User: What surface does the binder cover on pig proteasome activator complex subunit 1?
Target: SVRAPRESLGGYEREEVRARPAPIPSSTLHQEPALNEANLSNLKAPLDIPVPDPVKEKEKEERKKQQEKEDKDEKKKGEDEDKGPPCGPVNCNEKIVVLLQRLKPEIKDVIEQLNLVTTWLQLQIPRIEDGNNFGVAVQEKVFELMTALHTKLEGFHTQISKYFSERGDAVAKAAKQPHVGDYRQLVHELDEAEYRDIRLMVMEIRNAYVSREGQGWAGTAFPGHPLPDARQGGEG
Starting binder: QNEEVQEFFELFPKRFEEVSKKLKKSGNPESADRLVSLGYLLGNILQEVLEEFPDDDDDEDELIEFLKFLFRQFIEDLEERQ

This is the structural model for those sequences.
Amino acid sequence: SVRAPRESLGGYEREEVRARPAPIPSSTLHQEPALNEANLSNLKAPLDIPVPDPVKEKEKEERKKQQEKEDKDEKKKGEDEDKGPPCGPVNCNEKIVVLLQRLKPEIKDVIEQLNLVTTWLQLQIPRIEDGNNFGVAVQEKVFELMTALHTKLEGFHTQISKYFSERGDAVAKAAKQPHVGDYRQLVHELDEAEYRDIRLMVMEIRNAYVSREGQGWAGTAFPGHPLPDARQGGEG
Amino acid sequence: QNEEVQEFFELFPKRFEEVSKKLKKSGNPESADRLVSLGYLLGNILQEVLEEFPDDDDDEDELIEFLKFLFRQFIEDLEERQ
């Protein structure tokens, strides 16, 4: 139906004459100071993995042989406490974990929103009376784009699980061969890579709500101009 | 740029913003934020569809009419949810 014009409404504020950028959905994760860390060495987590003293390790091996008396070896578990330096717990990278705790709800939210949009769109299909070929081609393209986005977002959950698995493996290897510095460094490299991946995930989630070219039907772009690139908006 | 494309990029964002403001004031604020987020997500997807379709033949007119239909339905659904 036709709506009555609102020209007489004094509700046009002097600042409302032109379209204003739509607010980004309520997420503030992209503003998190930890995501803007300029010095990646500040992301280092402690790795409390002792490096054994070869002399002390030799002494412990000799003591273990004497305690075994013979080669029965049923005493492997429960051997005394003077084996080499124990490796206590090695914690997760707390800075990364905090970011992931903030990120995972955002991933869940955008996936839920995408599922709702998909369902809503499917319900509109029976309401299209003509243009079957028109609607099918456009529908197929829309669902193709939705599926690609859904797959990318679900992949974020998998990436997060993979990070912990790979980091855990790297820590275990560093503990097993503690004199090899490369294995310790690998843990730090995994943390730095995860930080970069978190930044990319945040950007991709934001881009789901704001056009990749930075503007669109909900931004400040208008017909008659080329669509701006992603950096055009400049407003948060 | 034809007038139909101008309507899509000029009128619908303004109407969506107006409905969104009313929804946030008159309804449950958290539910309103979720519905507004759906609108941004839908709008971005449909804009990408428009950008990927050929822009110089009869298919563009049908695409534009389809997009206008979808936006009008979405705006009406938002208004009904108050």

Model: It covers a largely hydrophobic helical face, including target V117, W120, V138 and Y209, plus a loop carrying W217. Binder helices 2 and 3 make most of the contacts. All structures and binding changes here come from computer prediction, with no laboratory measurement.

User: What happens with K to D at position 14, V to L at 19 and L to I at 41?

Model: This variant is computed to be unfavorable, so the start remains the baseline. Binder L41 rests against target Q113, L114, V117, A208 and Y209, while isoleucine keeps only Q113 and Y209. Binder D14 gains a salt bridge to target R18, and position 19 stays off the interface. Poorer packing may contribute, but no mutation is isolated.

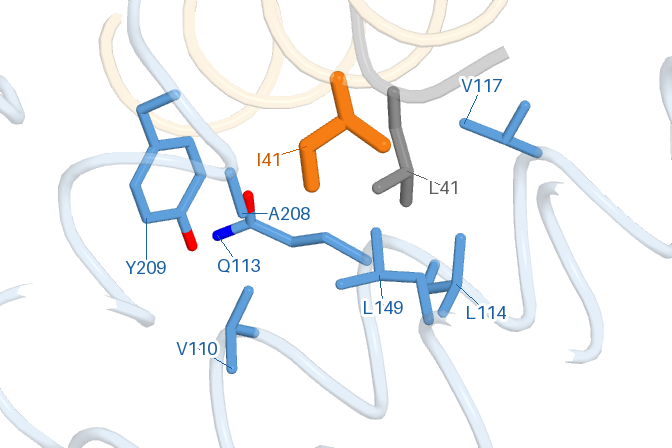
L to I at position 41 near target Q113, V117 and Y209, with the old side chain gray, the new one orange and target residues blue. Each close-up shows one of several predicted models, with close polar atoms joined by dashes; the text counts only contacts that most of the models share.

User: And R to L at position 34, S to N at 37 and L to V at 63?

Model: The combination is computed to be favorable and becomes the baseline. Binder position 34 trades a salt bridge with target D109 for packing against Q113 and L116. Position 37 moves from target P25 to Q113 and Y209, and position 63 keeps target V138. Leucine plausibly suits that partly nonpolar patch, though the credit is shared.

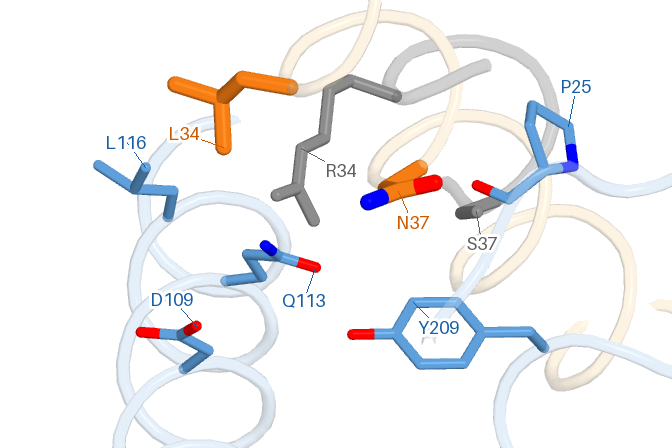
R to L at position 34 and S to N at 37, with target D109, Q113, L116 and Y209.

User: What about E to N at position 10, E to Y at 17 and D to H at 58?

Model: These are computed to be strongly unfavorable and are dropped. None of the original side chains holds the target. Binder Y17 now reaches target P23 and binder H58 reaches target F134, but the binder moves, and its L34 and L38 lose target L116. New peripheral contacts may come at the expense of central ones.

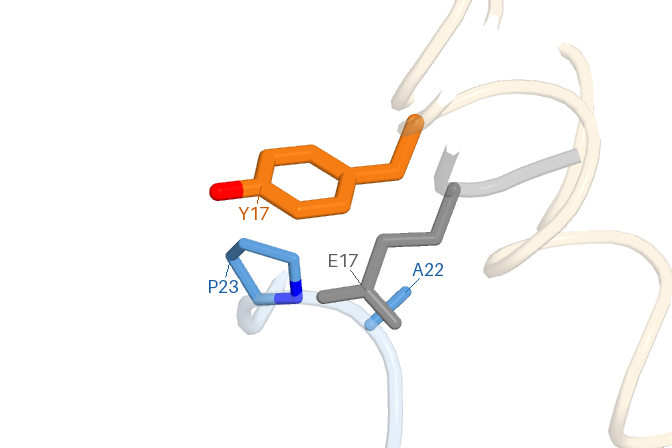
E to Y at position 17 beside target A22 and P23, with the old binder superimposed on the new pose.

User: How about E to F at position 60 and F to I at 66?

Model: Computed to be favorable, this pair joins the baseline. Binder position 60 lies off the interface either way. Binder F66 touches target I128, F134 and V138, whereas isoleucine keeps only V138. The binder resettles, its F69 regaining target R127 and its F53 losing contact. A smaller side chain may ease the fit, but the contacts don't clearly explain the gain.

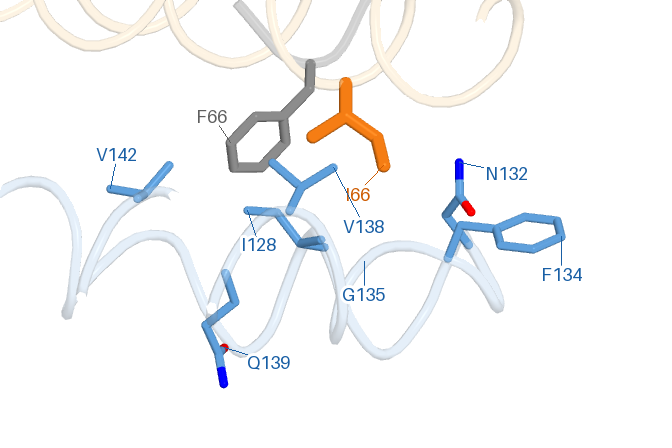
F to I at position 66, with target I128, F134 and V138.

User: Does Q to R at position 6 with Y to F at 40 change anything?

Model: The effect is computed to be neutral, so the baseline stands. Binder position 6 stays clear of the target. The ring at 40 keeps target Y209 and exchanges P21 for I24, suggesting its hydroxyl is dispensable.

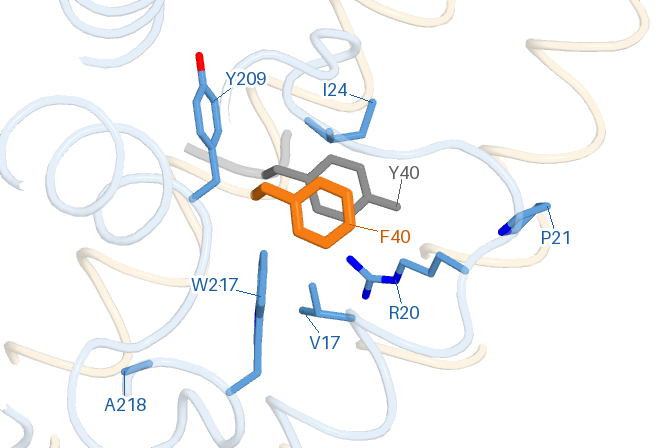
Y to F at position 40, with target P21, I24 and Y209.

User: What of E to N at position 10, L to F at 42 and Q to M at 47?

Model: That set is computed to be unfavorable and is discarded. Binder L42 nestles against target V117, W120 and L121, and phenylalanine loses L121. Methionine at 47 meets target R212 but cannot make glutamine's hydrogen bond to the target W217 backbone. Binder N10 only grazes target E213. Either loss could matter.

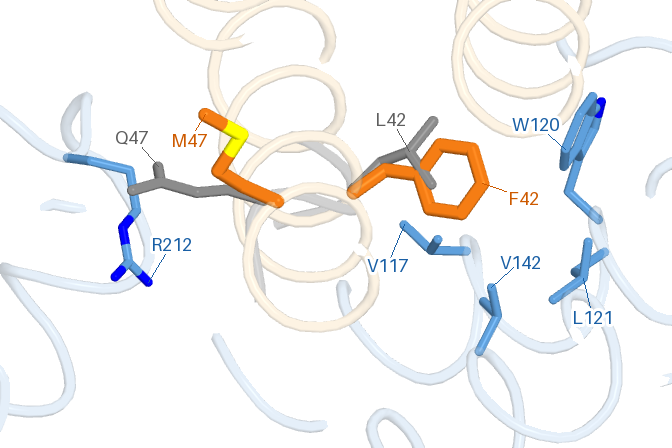
L to F at position 42 and Q to M at 47, with target W120, L121 and R212 and the old binder superimposed on the new pose.

User: And V to L at position 5, E to L at 52 and D to M at 59?

Model: They are computed to be neutral and are not kept. Binder position 52 gives up its salt bridge to target K141 but still lies against it and adds L145, which may compensate. Position 59 keeps target F134, and position 5 remains outside the interface.

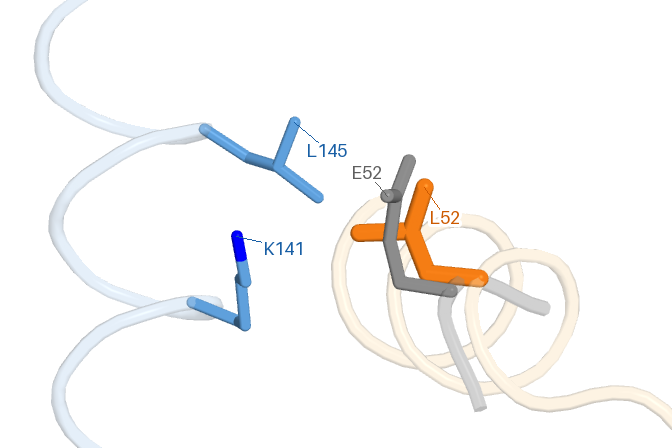
E to L at position 52, with target K141 and L145.

User: How do L to I at position 38, V to A at 49 and I to V at 66 fare?

Model: Together they are computed to be neutral, leaving the baseline unchanged. Binder position 38 retains target Q113, L116 and V117, and position 66 retains V138. Alanine at 49 loosens contact with target K141 and V142, while binder F53 returns to the surface. These sites seem to tolerate modest aliphatic changes.

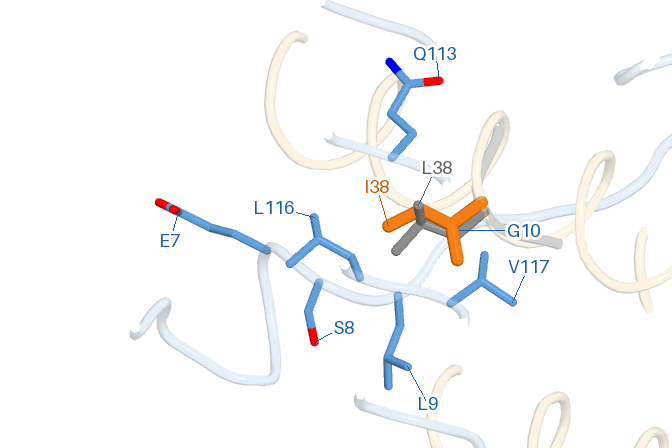
L to I at position 38, with target Q113, L116 and V117.

User: What about E to Y at position 17 with L to F at 42?

Model: The pair is computed to be unfavorable and is set aside. Binder position 17 makes no lasting contact, and F42 again loses target L121. As in the earlier F42 variant, binder L41, F69 and L70 lose target V117, R127 and Q124, respectively. The repetition suggests the ring is too bulky here, although neither variant isolates it.

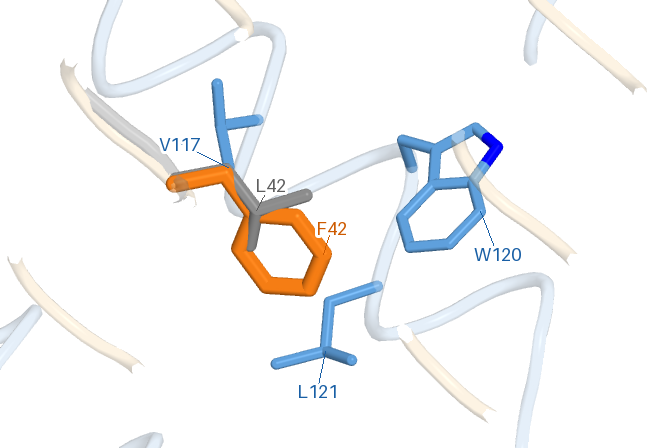
L to F at position 42, with target V117, W120 and L121 and the old binder superimposed on the new pose.

User: And L to I at position 34 with E to Q at 48?

Model: This is computed to make little difference, so the baseline holds. Binder position 34 loosens against target Q113, and position 48 only brushes target L145, charged or not. Binder I45 gains target L145, perhaps offsetting the loss.

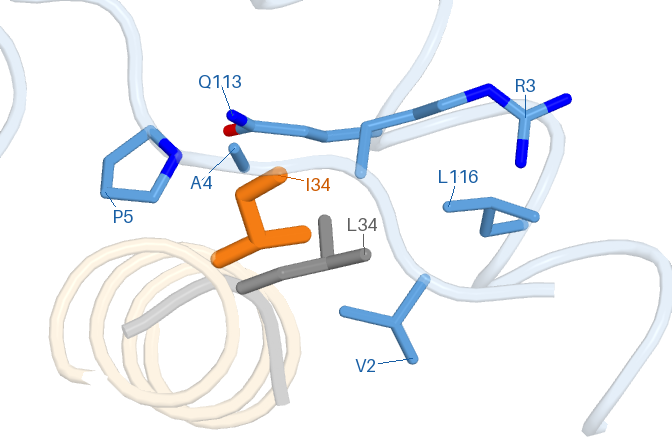
L to I at position 34, with target Q113 and L116.

User: What happens with N to W at position 44, Q to Y at 47 and D to Q at 55?

Model: The variant is computed to be strongly unfavorable and is rejected. Binder N44 hydrogen-bonds to the backbone of target N207 and A208, and binder Q47 to that of W217. The aromatics lose these bonds: W44 leans on target L149 and A208, while Y47 skims the W217 loop. Binder Q55 picks up target F222. Exposed backbone likely suits amide partners better than bulky rings.

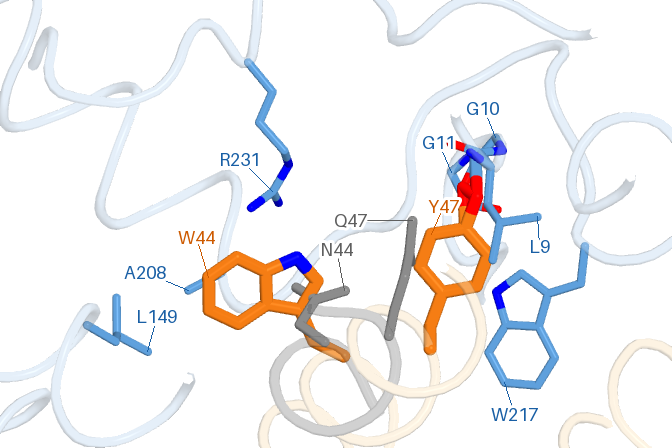
N to W at position 44 and Q to Y at 47, with target L149, A208 and W217.

User: How about E to D at position 17, I to T at 45 and L to V at 67?

Model: The outcome is computed to be neutral, and the baseline stays. Threonine at binder position 45 keeps target M146 and adds V142 and L145, perhaps because it is branched like isoleucine. Binder D17 reaches target P23, and position 67 loses a faint contact with target V138.

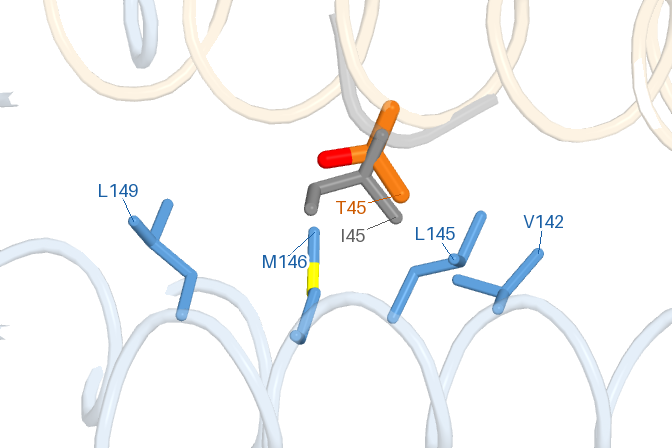
I to T at position 45, with target V142, L145 and M146.

User: And F to M at position 9, E to M at 17 and L to D at 42?

Model: These mutations are computed to be strongly unfavorable and are not retained. The binder has no reliable placement, so its new contacts are unknown. In the baseline, binder F9 covers target G216 and W217, position 17 is free, and L42 meets target V117, W120 and L121. Burying a charge there is a plausible cause, though losing the F9 ring may contribute.

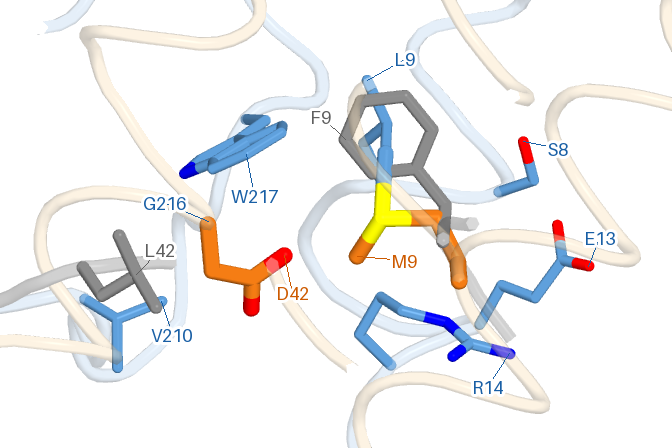
F to M at position 9 and L to D at 42, with target V210, G216 and W217.

User: What of Y to F at position 40 with L to I at 41?

Model: Computed to be neutral, they leave the baseline in place. Binder F40 keeps target Y209 and trades P21 for I24, W217 and A218. Binder I41 swaps target A208 for L114 while keeping Q113, V117 and Y209. Isoleucine can apparently fit, so it may not explain the first variant's setback.

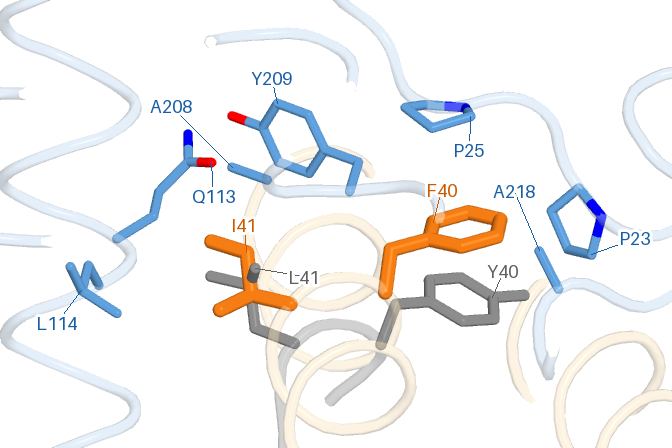
Y to F at position 40 and L to I at 41, with target Q113, L114 and Y209.

User: And E to N at position 10 with D to Q at 33?

Model: This variant is computed to be neutral and is not adopted. Binder position 10 stays off the target, and position 33 gains only a glancing contact with target P25. The earlier setbacks involving N10 therefore probably owe more to the accompanying mutations.

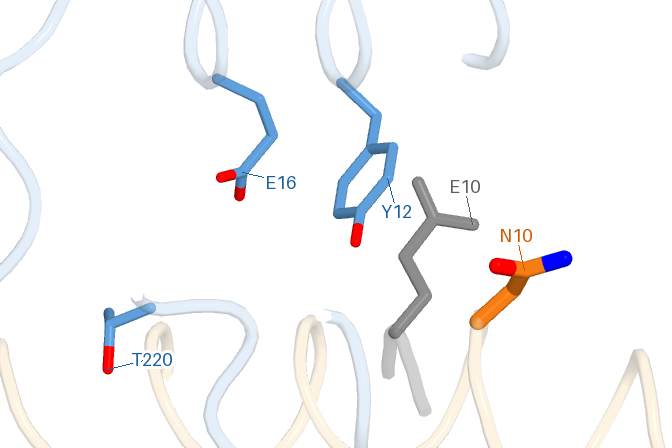
E to N at position 10, with target Y12, E16 and T220.

User: What about K to D at position 14 with F to M at 53?

Model: The change is computed to be neutral, so the baseline is kept. Neither original side chain holds the target. Binder D14 forms a salt bridge with target R20, and binder M53 meets target A137, V138 and K141. These extra edge contacts bring no predicted benefit.

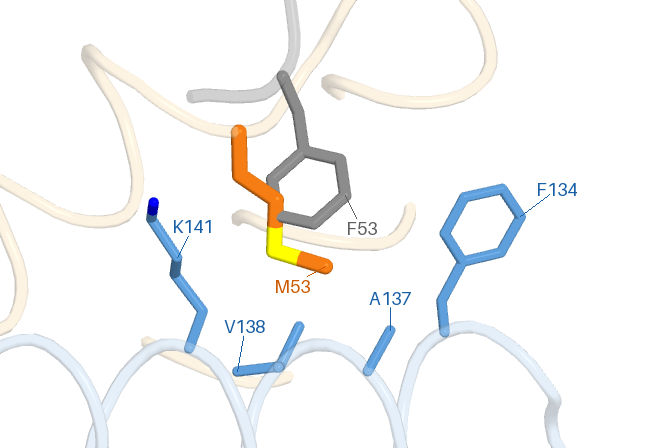
F to M at position 53, with target A137, V138 and K141.

User: Which design is best overall?

Model: The predicted best, with a confidently modelled interface, carries R to L at position 34, S to N at 37, E to F at 60, L to V at 63 and F to I at 66.
Final binder: QNEEVQEFFELFPKRFEEVSKKLKKSGNPESADLLVNLGYLLGNILQEVLEEFPDDDDDFDEVIEILKFLFRQFIEDLEERQ

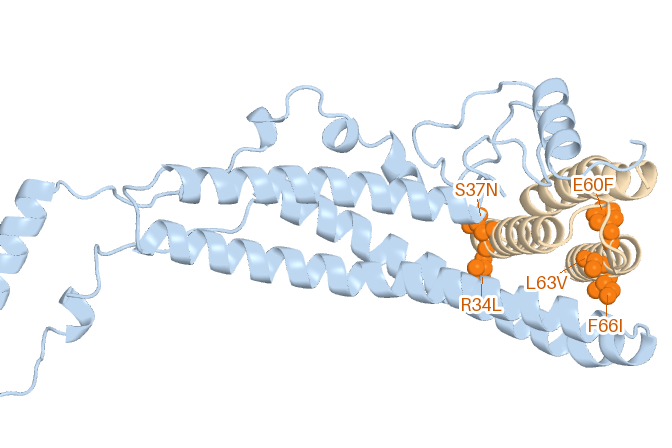
The final complex, with the target pale blue, the binder pale orange and side chains that differ from the start as orange spheres.

User: What does this target want from a binder?

Model: The predictions favor an aliphatic core: leucine at binder position 42 against target V117, W120 and L121, with leucine or isoleucine at 38 and 41. They favor keeping amides at binder 44 and 47 to bond with the target backbone, and a ring at 40 beside target Y209. The improved variants pair leucine at binder 34 with asparagine at 37, and put smaller aliphatics at 63 and 66 against target V138, though individual contributions are unresolved.

The modelled interface also rests on binder F9, F16 and F71 around target W217, and Q73, F74 and D77 at target W120, of which only F9 is varied here. The predictions argue against a ring or negative charge at binder 42, aromatics replacing the amides at 44 and 47, and adding edge contacts that disturb the core.